The binder covered a patch of Immunity protein 45 domain-containing protein, from Mitsuaria sp. 7, where an exposed strand runs between tyrosine-rich loops and a short helix bearing charged and aromatic side chains. The binder, a 90-residue minibinder, met this surface with its first helix, the following loop and its third helix.

Target sequence: MKLIDLPGNVVQIGSIMRVPTVYTYRGDWYPEAIVDLLVFNAQGFSKESATGMIAITGYKAGLINVIFPLASKPAQQFGLSKQWLIDKWTEWVYPAGNVQDVWIRLESQVLEMPDGSVPVPID

Starting binder: QNFSRILKNFDDDDEEEFIEIALKLIEEREELISSGDEDSEEEKEKLLSFIIVFISNVDRYLRRKKARGGGDSEEEEKLRSLLRILRSFL

Here is the predicted structure of the unmutated complex.
């Protein structure tokens, strides 16, 4: 779904955003590319930080994209305020982008045991 | 200019560019600290985010260069010392 259509005001940790981007190389602008950004728990990167985004696709995969400020924290919940993110998108995430072109996927992945796996009794 | 645009789009194979950006980040921090501006708290948080992003990018570059058999150069040693300064801001 589009980020702007997400119900509620909390972007949960573990959410994946698909973002059209632009990039520069040696002073030139290149065509828009699509990058997936994972919202992650950034506690420990600074005293006040709670969330950030890390790229999980493209040549920047595995690299931190942004660490959000304390003001991004939603009231009474851990996570990222959707309204703050929409309001601050060009300032914090991508200056050339449009937040209305951002897609979000809410994934909670439960690890499934391999087929035929059985618990080992603890003696 | 917005550091976010620069940090997300710089060439990650250019040590001279990394050194220029690192020096600029250090200068920007020194200016924010010395100004005493009461509105500087949000700008300090933003600069901290940019520093973390930059360190993450340069650390990967240096690890990949070393893995490819790259030797230590004078420029690489300078870059590593600038990274130590930037980490001290965290």
């Amino acid at each position: 779904m589009k980020l702007i259509d997400l119900p509620g005001n909390v972007v949960q940790i573990g959410s994946i955003m698909r973002v059209p981007t632009v990039y520069t190389y040696r002073g030139d602008w290149y065509p828009e590319a699509i990058v997936d950004l994972l919202v992650f728990n950034a506690q420990g990167f600074s005293k006040e930080s709670a969330t950030g985004m890390i790229a999980i696709t493209g040549y920047k995969a595995g690299l931190i994209n942004v660490i959000f400020p304390l003001a991004s924290k939603p009231a009474q919940q851990f996570g990222l305020s959707k309204q703050w993110l929409i309001d601050k998108w060009t300032e914090w995430v991508y200056p050339a982008g449009n937040v209305q072109d951002v897609w979000i996927r809410l994934e909670s992945q439960v690890l499934e045991m391999p087929d035929g796996s059985v618990p080992v009794p603890i003696d | 200019q917005n550091f976010s645009r620069i940090l997300k789009n710089f060439d990650d194979d250019d040590e001279e560019e990394f050194i220029e950006i690192a020096l600029k980040l250090i200068e920007e921090r020194e200016e924010l600290i010395s100004s005493g501006d009461e509105d500087s708290e949000e700008e300090k948080e933003k600069l901290l985010s940019f520093i973390i992003v930059f360190i993450s990018n340069v650390d990967r570059y240096l690890r990949r260069k070393k893995a490819r058999g790259g030797g230590d150069s004078e420029e690489e040693e300078k870059l590593r010392s600038l990274l130590r300064i930037l980490r001290s801001f965290l």

Every structure and outcome here was computed, and no binding was measured. Changed residues always belong to the binder, and the partners they touch to the target.

## Design 1: E42→T + R64→F

E42, in the third helix, formed a salt bridge with target K88 while lying near the like-charged E91. R64 only grazed target Y59. The design scored below the start. Neither new residue held a steady contact, and losing the salt bridge may have outweighed any relief from repulsion.

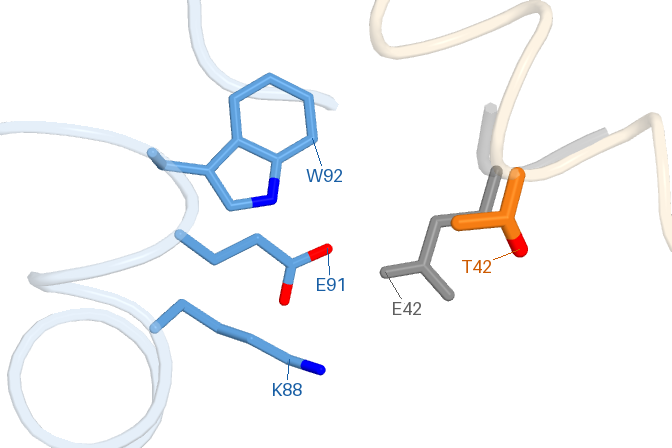
E42→T beside target K88, E91 and W92, with the old side chain gray, the new one orange and target residues blue. Throughout, dashed lines are the polar contacts of just the one model drawn; some don't hold up in repeat predictions, and the text doesn't count them.

## Design 2: N9→F + R60→F

N9, in the first helix, hydrogen-bonded to the backbone of target T24. R60, in the third, bonded to the backbone of Y59 and A61 and lay against K60 and L63. The pair was expected to hurt. In a shifted pose, F9 met Y23 and Y25, while F60 kept only L63. Phenylalanine's ring cannot replace those hydrogen bonds, a likely cost.

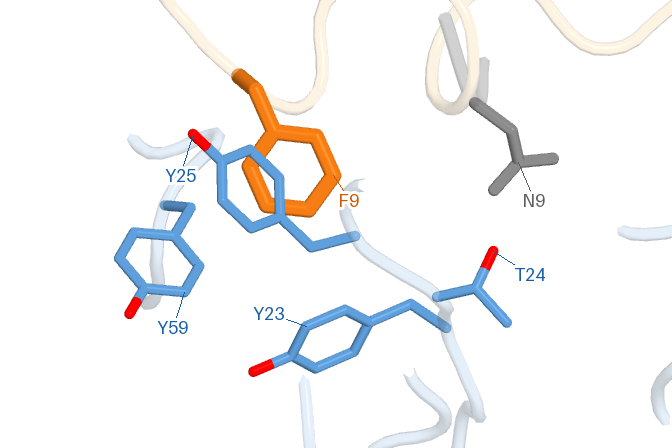
N9→F near target Y23, T24, Y25 and Y59, with the old binder laid onto the new pose.

## Design 3: N9→Q + E42→K

N9 bonded to target T24, and E42 paired with K88. Lengthening one and reversing the other's charge scored below the start. Q9 touched Y23 without the T24 bond, and K42, now sharing K88's charge, found no steady partner. Either loss could have been responsible.

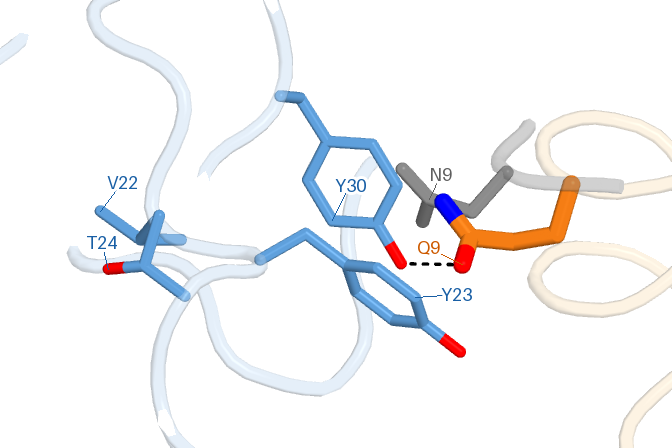
N9→Q beside target V22, Y23, T24 and Y30.

## Design 4: F10→L + D11→M

In the binder's loop, F10 brushed target Y59 and K60, and D11 rested on Y25. These changes were expected to help, and both were carried forward. The backbone of L10 hydrogen-bonded to K60, M11 settled against Y59, and binder S56 gained a bond to the backbone of I64. Flexible, nonpolar methionine plausibly suited the tyrosines better than aspartate, though the credit cannot be divided.

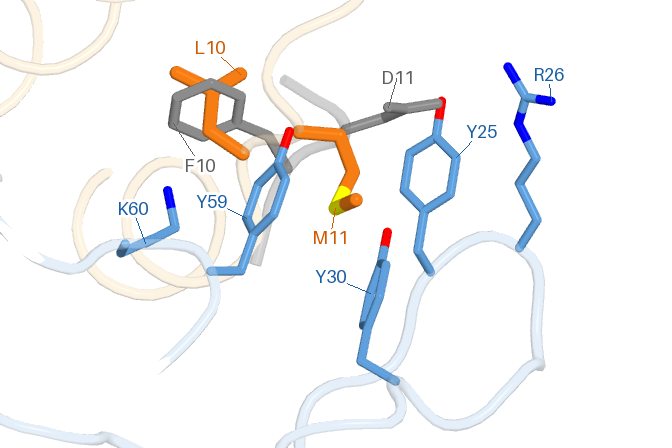
F10→L + D11→M among target Y25, R26, Y30, Y59 and K60.

## Design 5: E27→K + R60→H

E27, in the second helix, had no steady target contact, whereas R60 bonded to the backbone of target Y59 and A61. The design scored far below the best design so far. No reliable pose emerged, so the contacts could not explain it, though R60 was the residue with bonds to lose.

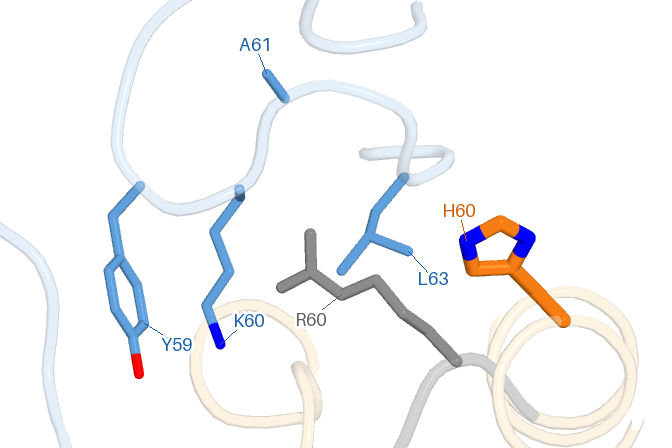
R60→H near target Y59, K60, A61 and L63.

## Design 6: E17→W + R60→F

E17, in the second helix, only skimmed target Y25, and R60 reached the Y59 and A61 backbone. Making both aromatic was expected to hurt greatly. The binder's placement was too uncertain to read. The fall exceeded that of design 2, which also had F60, so the accompanying changes probably mattered too.

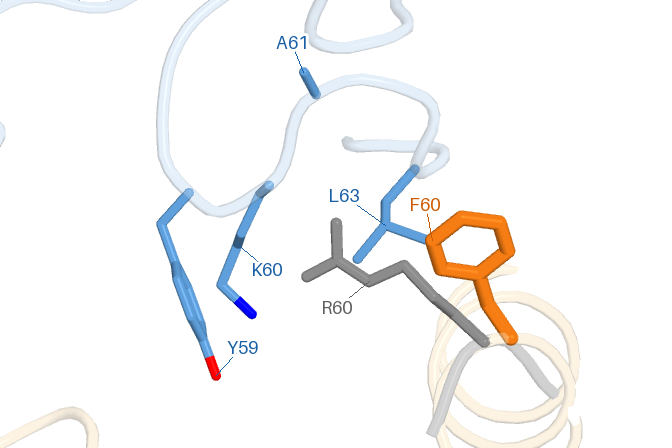
R60→F near target Y59, K60, A61 and L63, with the variant laid onto the earlier design's pose.

## Design 7: D12→S + R60→H

Loop residue D12 lay against target Y59 and bonded to it through its own backbone, while R60 bonded to the same target loop. This pair scored far below the best design so far. S12 still hydrogen-bonded to Y59, but H60 retained only its contact with L63. Histidine was probably too short to reach the backbone that arginine had held.

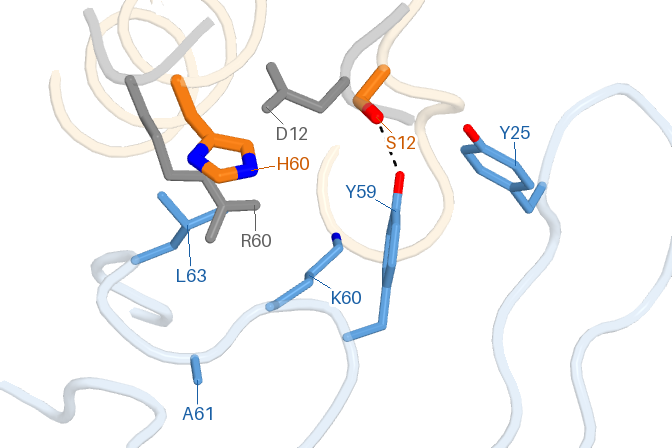
D12→S + R60→H beside target Y25, Y59, K60, A61 and L63.

## Design 8: K8→N + R60→H

K8, in the first helix, hydrogen-bonded to target N65 and V93 and leaned on V93 and Y94. R60 held the backbone of Y59 and A61. Replacing both was expected to hurt a great deal. N8 made only a backbone bond to K60, and H60 again touched just L63. The recurring losses without arginine pointed toward position 60, without isolating it.

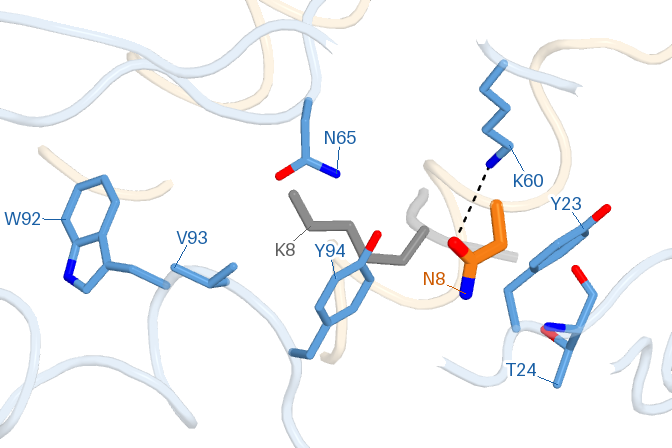
K8→N among target K60, N65, W92, V93 and Y94.

## Design 9: M11→Y + E45→T

M11 rested on target Y59. E45, in the third helix, touched P69 and bonded to the backbone of L70. The result scored below the best design so far. Y11 moved to Y23, T45 touched P69 and W92, and binder I52 lost target I64 and I67. The stiff, bulky tyrosine may have displaced the loop, since L10 also lost its bond to K60.

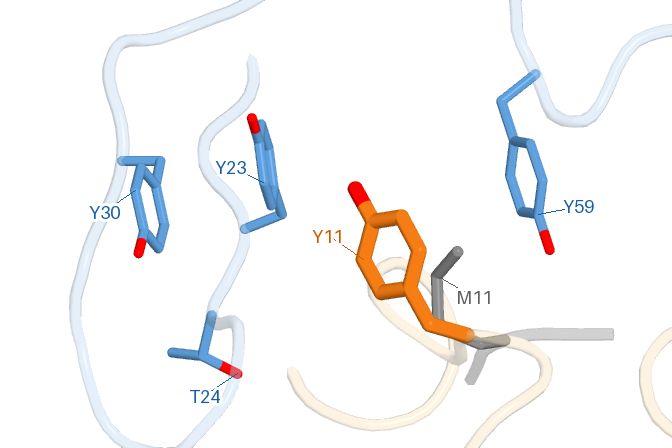
M11→Y near target Y23, T24, Y30 and Y59.

## Design 10: K8→G + E45→A

K8 bonded to target N65 and V93, and E45 to L70. Trimming both scored about level with the best design so far, which stayed in place. G8 hardly met Y59 and K60, and A45 touched W92. Apparently the lost hydrogen bonds were worth little overall, or the changes offset each other.

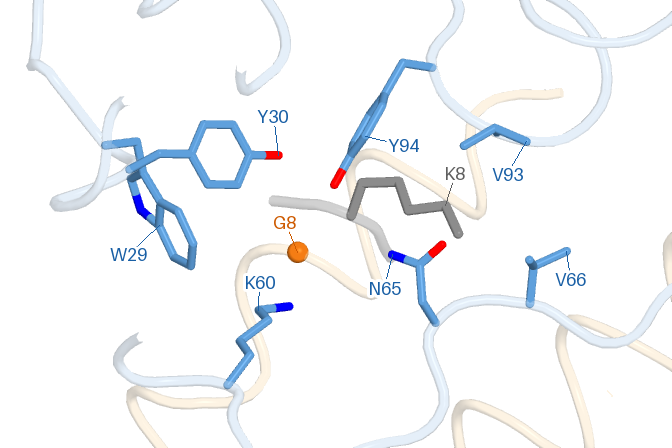
K8→G near target K60, N65, V66, V93 and Y94.

## Design 11: K8→N + M11→D

K8 spanned target N65, V93 and Y94, and M11 lay on Y59. The design scored far below the best design so far. N8 made only glancing contacts, and D11 had no steady one. Since removing K8 had been tolerated in design 10, putting a charge back among the tyrosines was the likelier cause.

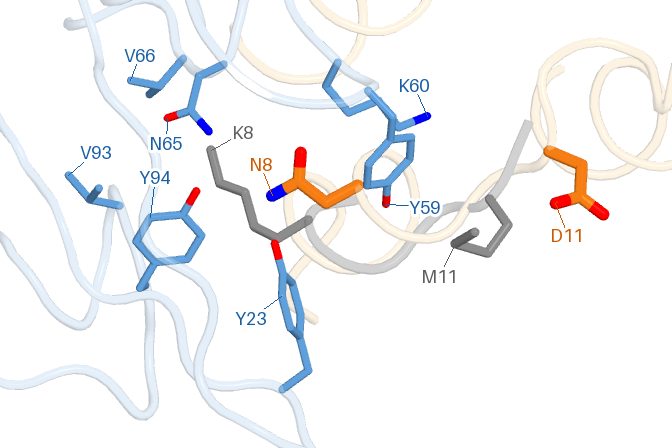
K8→N + M11→D near target Y23, Y59, K60, N65, V93 and Y94.

## Design 12: N9→H + L10→E

N9 now only grazed target Y23 and T24, and the backbone of L10 bonded to K60. These changes were expected to hurt. H9 reached V93 and Y94, while binder K8 lost its hold on Y94, and E10 touched T24 instead of K60. The new contacts seemingly did not repay the disturbance to the loop.

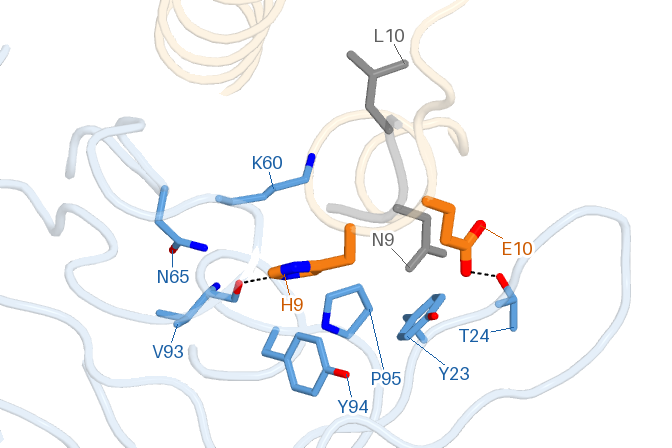
N9→H + L10→E among target Y23, T24, K60, N65, V93 and Y94.

## Design 13: E42→V + N57→Q

In the third helix, E42 paired with target K88, and N57 bonded to K60 and touched L63. The pair scored far below the best design so far. With no trustworthy pose, the cause stayed open, though valine could not have kept the salt bridge.

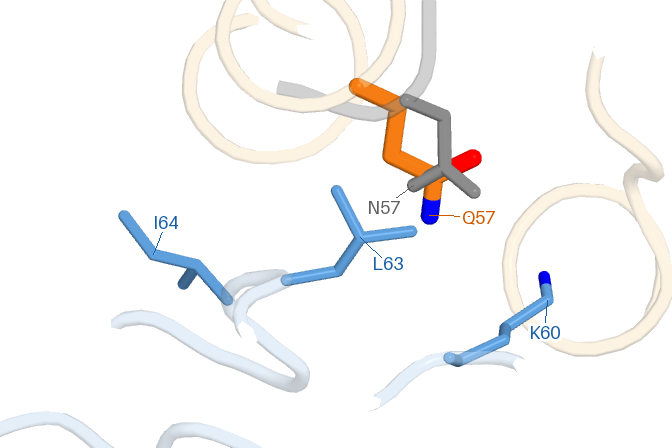
N57→Q beside target K60, L63 and I64.

## Design 14: S4→L + K8→N

S4, in the first helix, scarcely reached target E91 and P95, while K8 bonded to N65 and V93. This design scored above the best design so far, and both changes were kept. L4 nestled against E91, W92, V93 and P95, and N8 kept a bond to the V93 backbone. Leucine probably covered nonpolar surface that serine had left open. N8 had also appeared in much poorer designs, making L4 the likelier contributor.

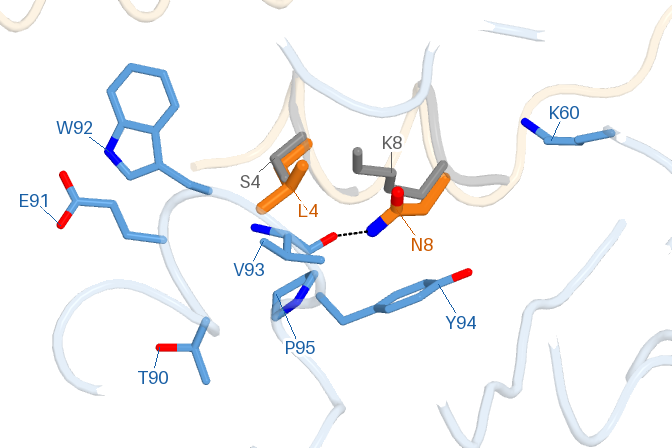
S4→L + K8→N against target E91, W92, V93, Y94 and P95.

## Design 15: D13→Q + K46→H

Loop residue D13 hydrogen-bonded to target Y25. K46, in the third helix, lay along E91 and W92 and formed a salt bridge with E91. The changes were expected to hurt severely, and the model could not place the binder with confidence. Shorter, mostly uncharged histidine would be a poor partner for E91, but D13's share was unknown.

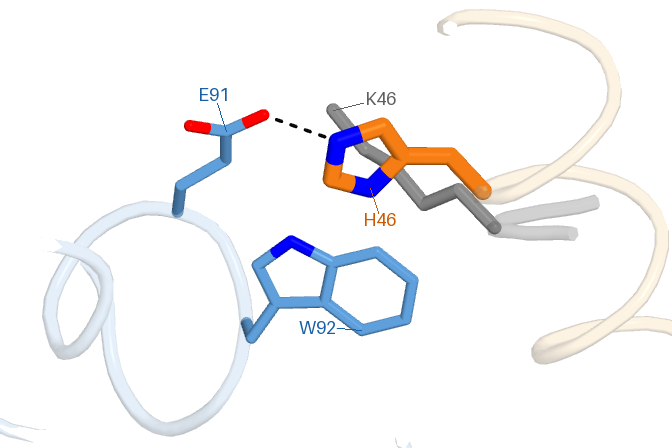
K46→H beside target E91 and W92.

## Design 16: R5→E + E45→Q

R5, in the first helix, rested on target P95, and E45 touched P69 and bonded to L70. Together the changes were expected to help, and both were carried forward. E5 only brushed P95, while Q45 lay against E48 and P69. Removing a negative charge near target E48 may have helped, though the contacts did not clearly explain the gain.

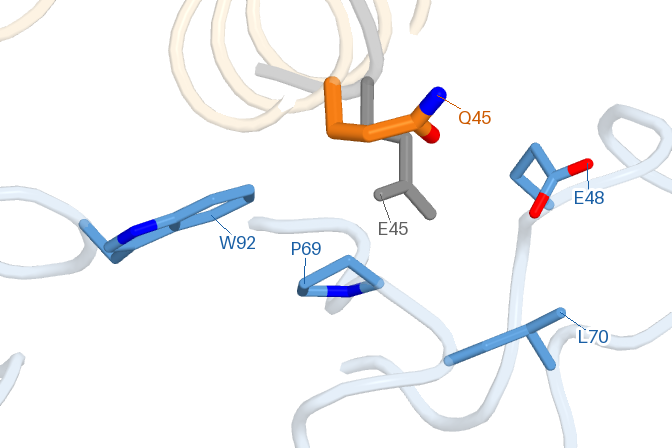
E45→Q near target E48, P69, L70 and W92.

## Design 17: N2→Y + S56→R

N2, near the binder's N-terminus, had no steady partner. S56, in the third helix, sat against target I64 and bonded to its backbone. The design scored far below the best design so far. Y2 stayed free, and R56 touched F45 and I64 without the hydrogen bond. Binder L10 and D12 lost their bonds to K60 and Y59, suggesting that arginine's bulk had unseated the binder.

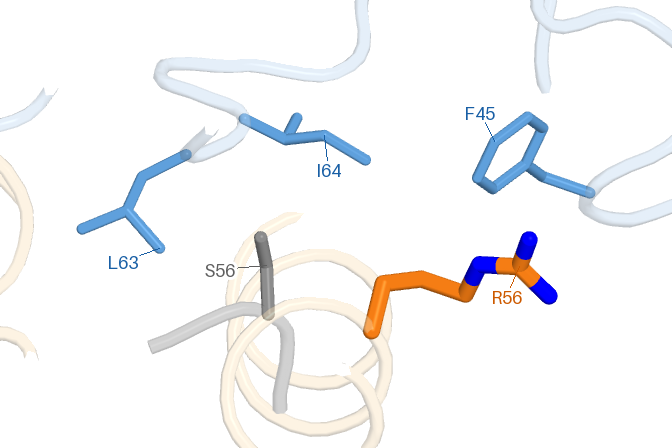
S56→R beside target F45, L63 and I64.

## Design 18: D12→S + L90→N

D12 bonded to target Y59 through both backbone and side chain, and the terminal L90 skimmed F45, S46 and K47. This pair was expected to hurt greatly. N90 remained marginal, S12 held no steady contact, and L10 lost its bond to K60. Aspartate may have helped position the loop, consistent with design 7.

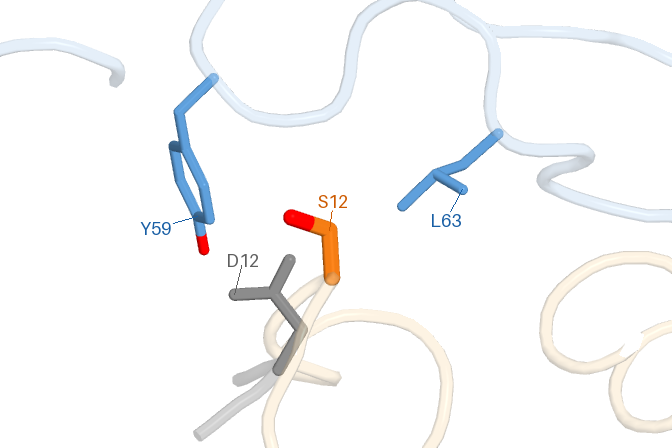
D12→S near target Y59 and L63.

## What the target wants

Design 16 was the best overall and scored far above the start, with a confidently predicted interface. It carried S4→L, R5→E, K8→N, F10→L, D11→M and E45→Q.

Final binder: QNFLEILNNLMDDDEEEFIEIALKLIEEREELISSGDEDSEEEKQKLLSFIIVFISNVDRYLRRKKARGGGDSEEEEKLRSLLRILRSFL

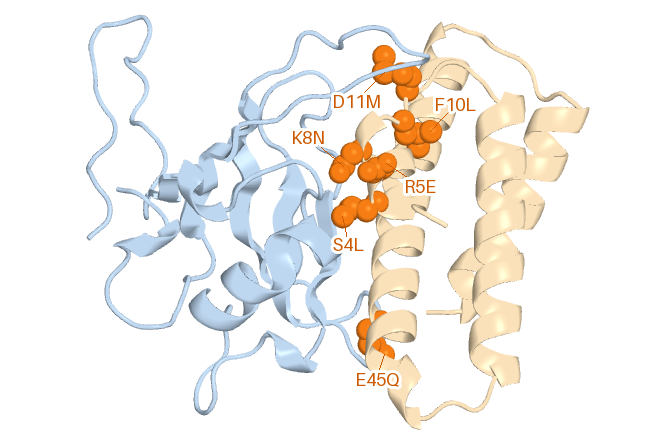
The final complex, with the target pale blue, the binder pale orange and side chains that differ from the start as orange spheres.

Because changes came in pairs, each preference is an inference. The predictions favored nonpolar side chains at binder position 4, against target E91 through P95, and at 11, where methionine finally met Y25, Y30 and Y59. In the loop they favored L10 and D12, bonded to K60 and Y59, with D13 bonded to Y25 and D14 paired with R26.

Along the third helix, the favored design kept E42 opposite target K88 and K46 opposite E91, with neutral Q45 near E48. Small polar S49 and S56 bonded to the backbone of I67 and I64, while the untested I52 and V53 covered the nonpolar surface around I64. N57 bonded to K60, and the long arginine at 60 reached the Y59 and A61 backbone.

Position 8 appeared more tolerant. The predictions argued against replacing E42, K46 or R60, enlarging N9 or S56, putting serine at 12, or placing acids at 10 and 11.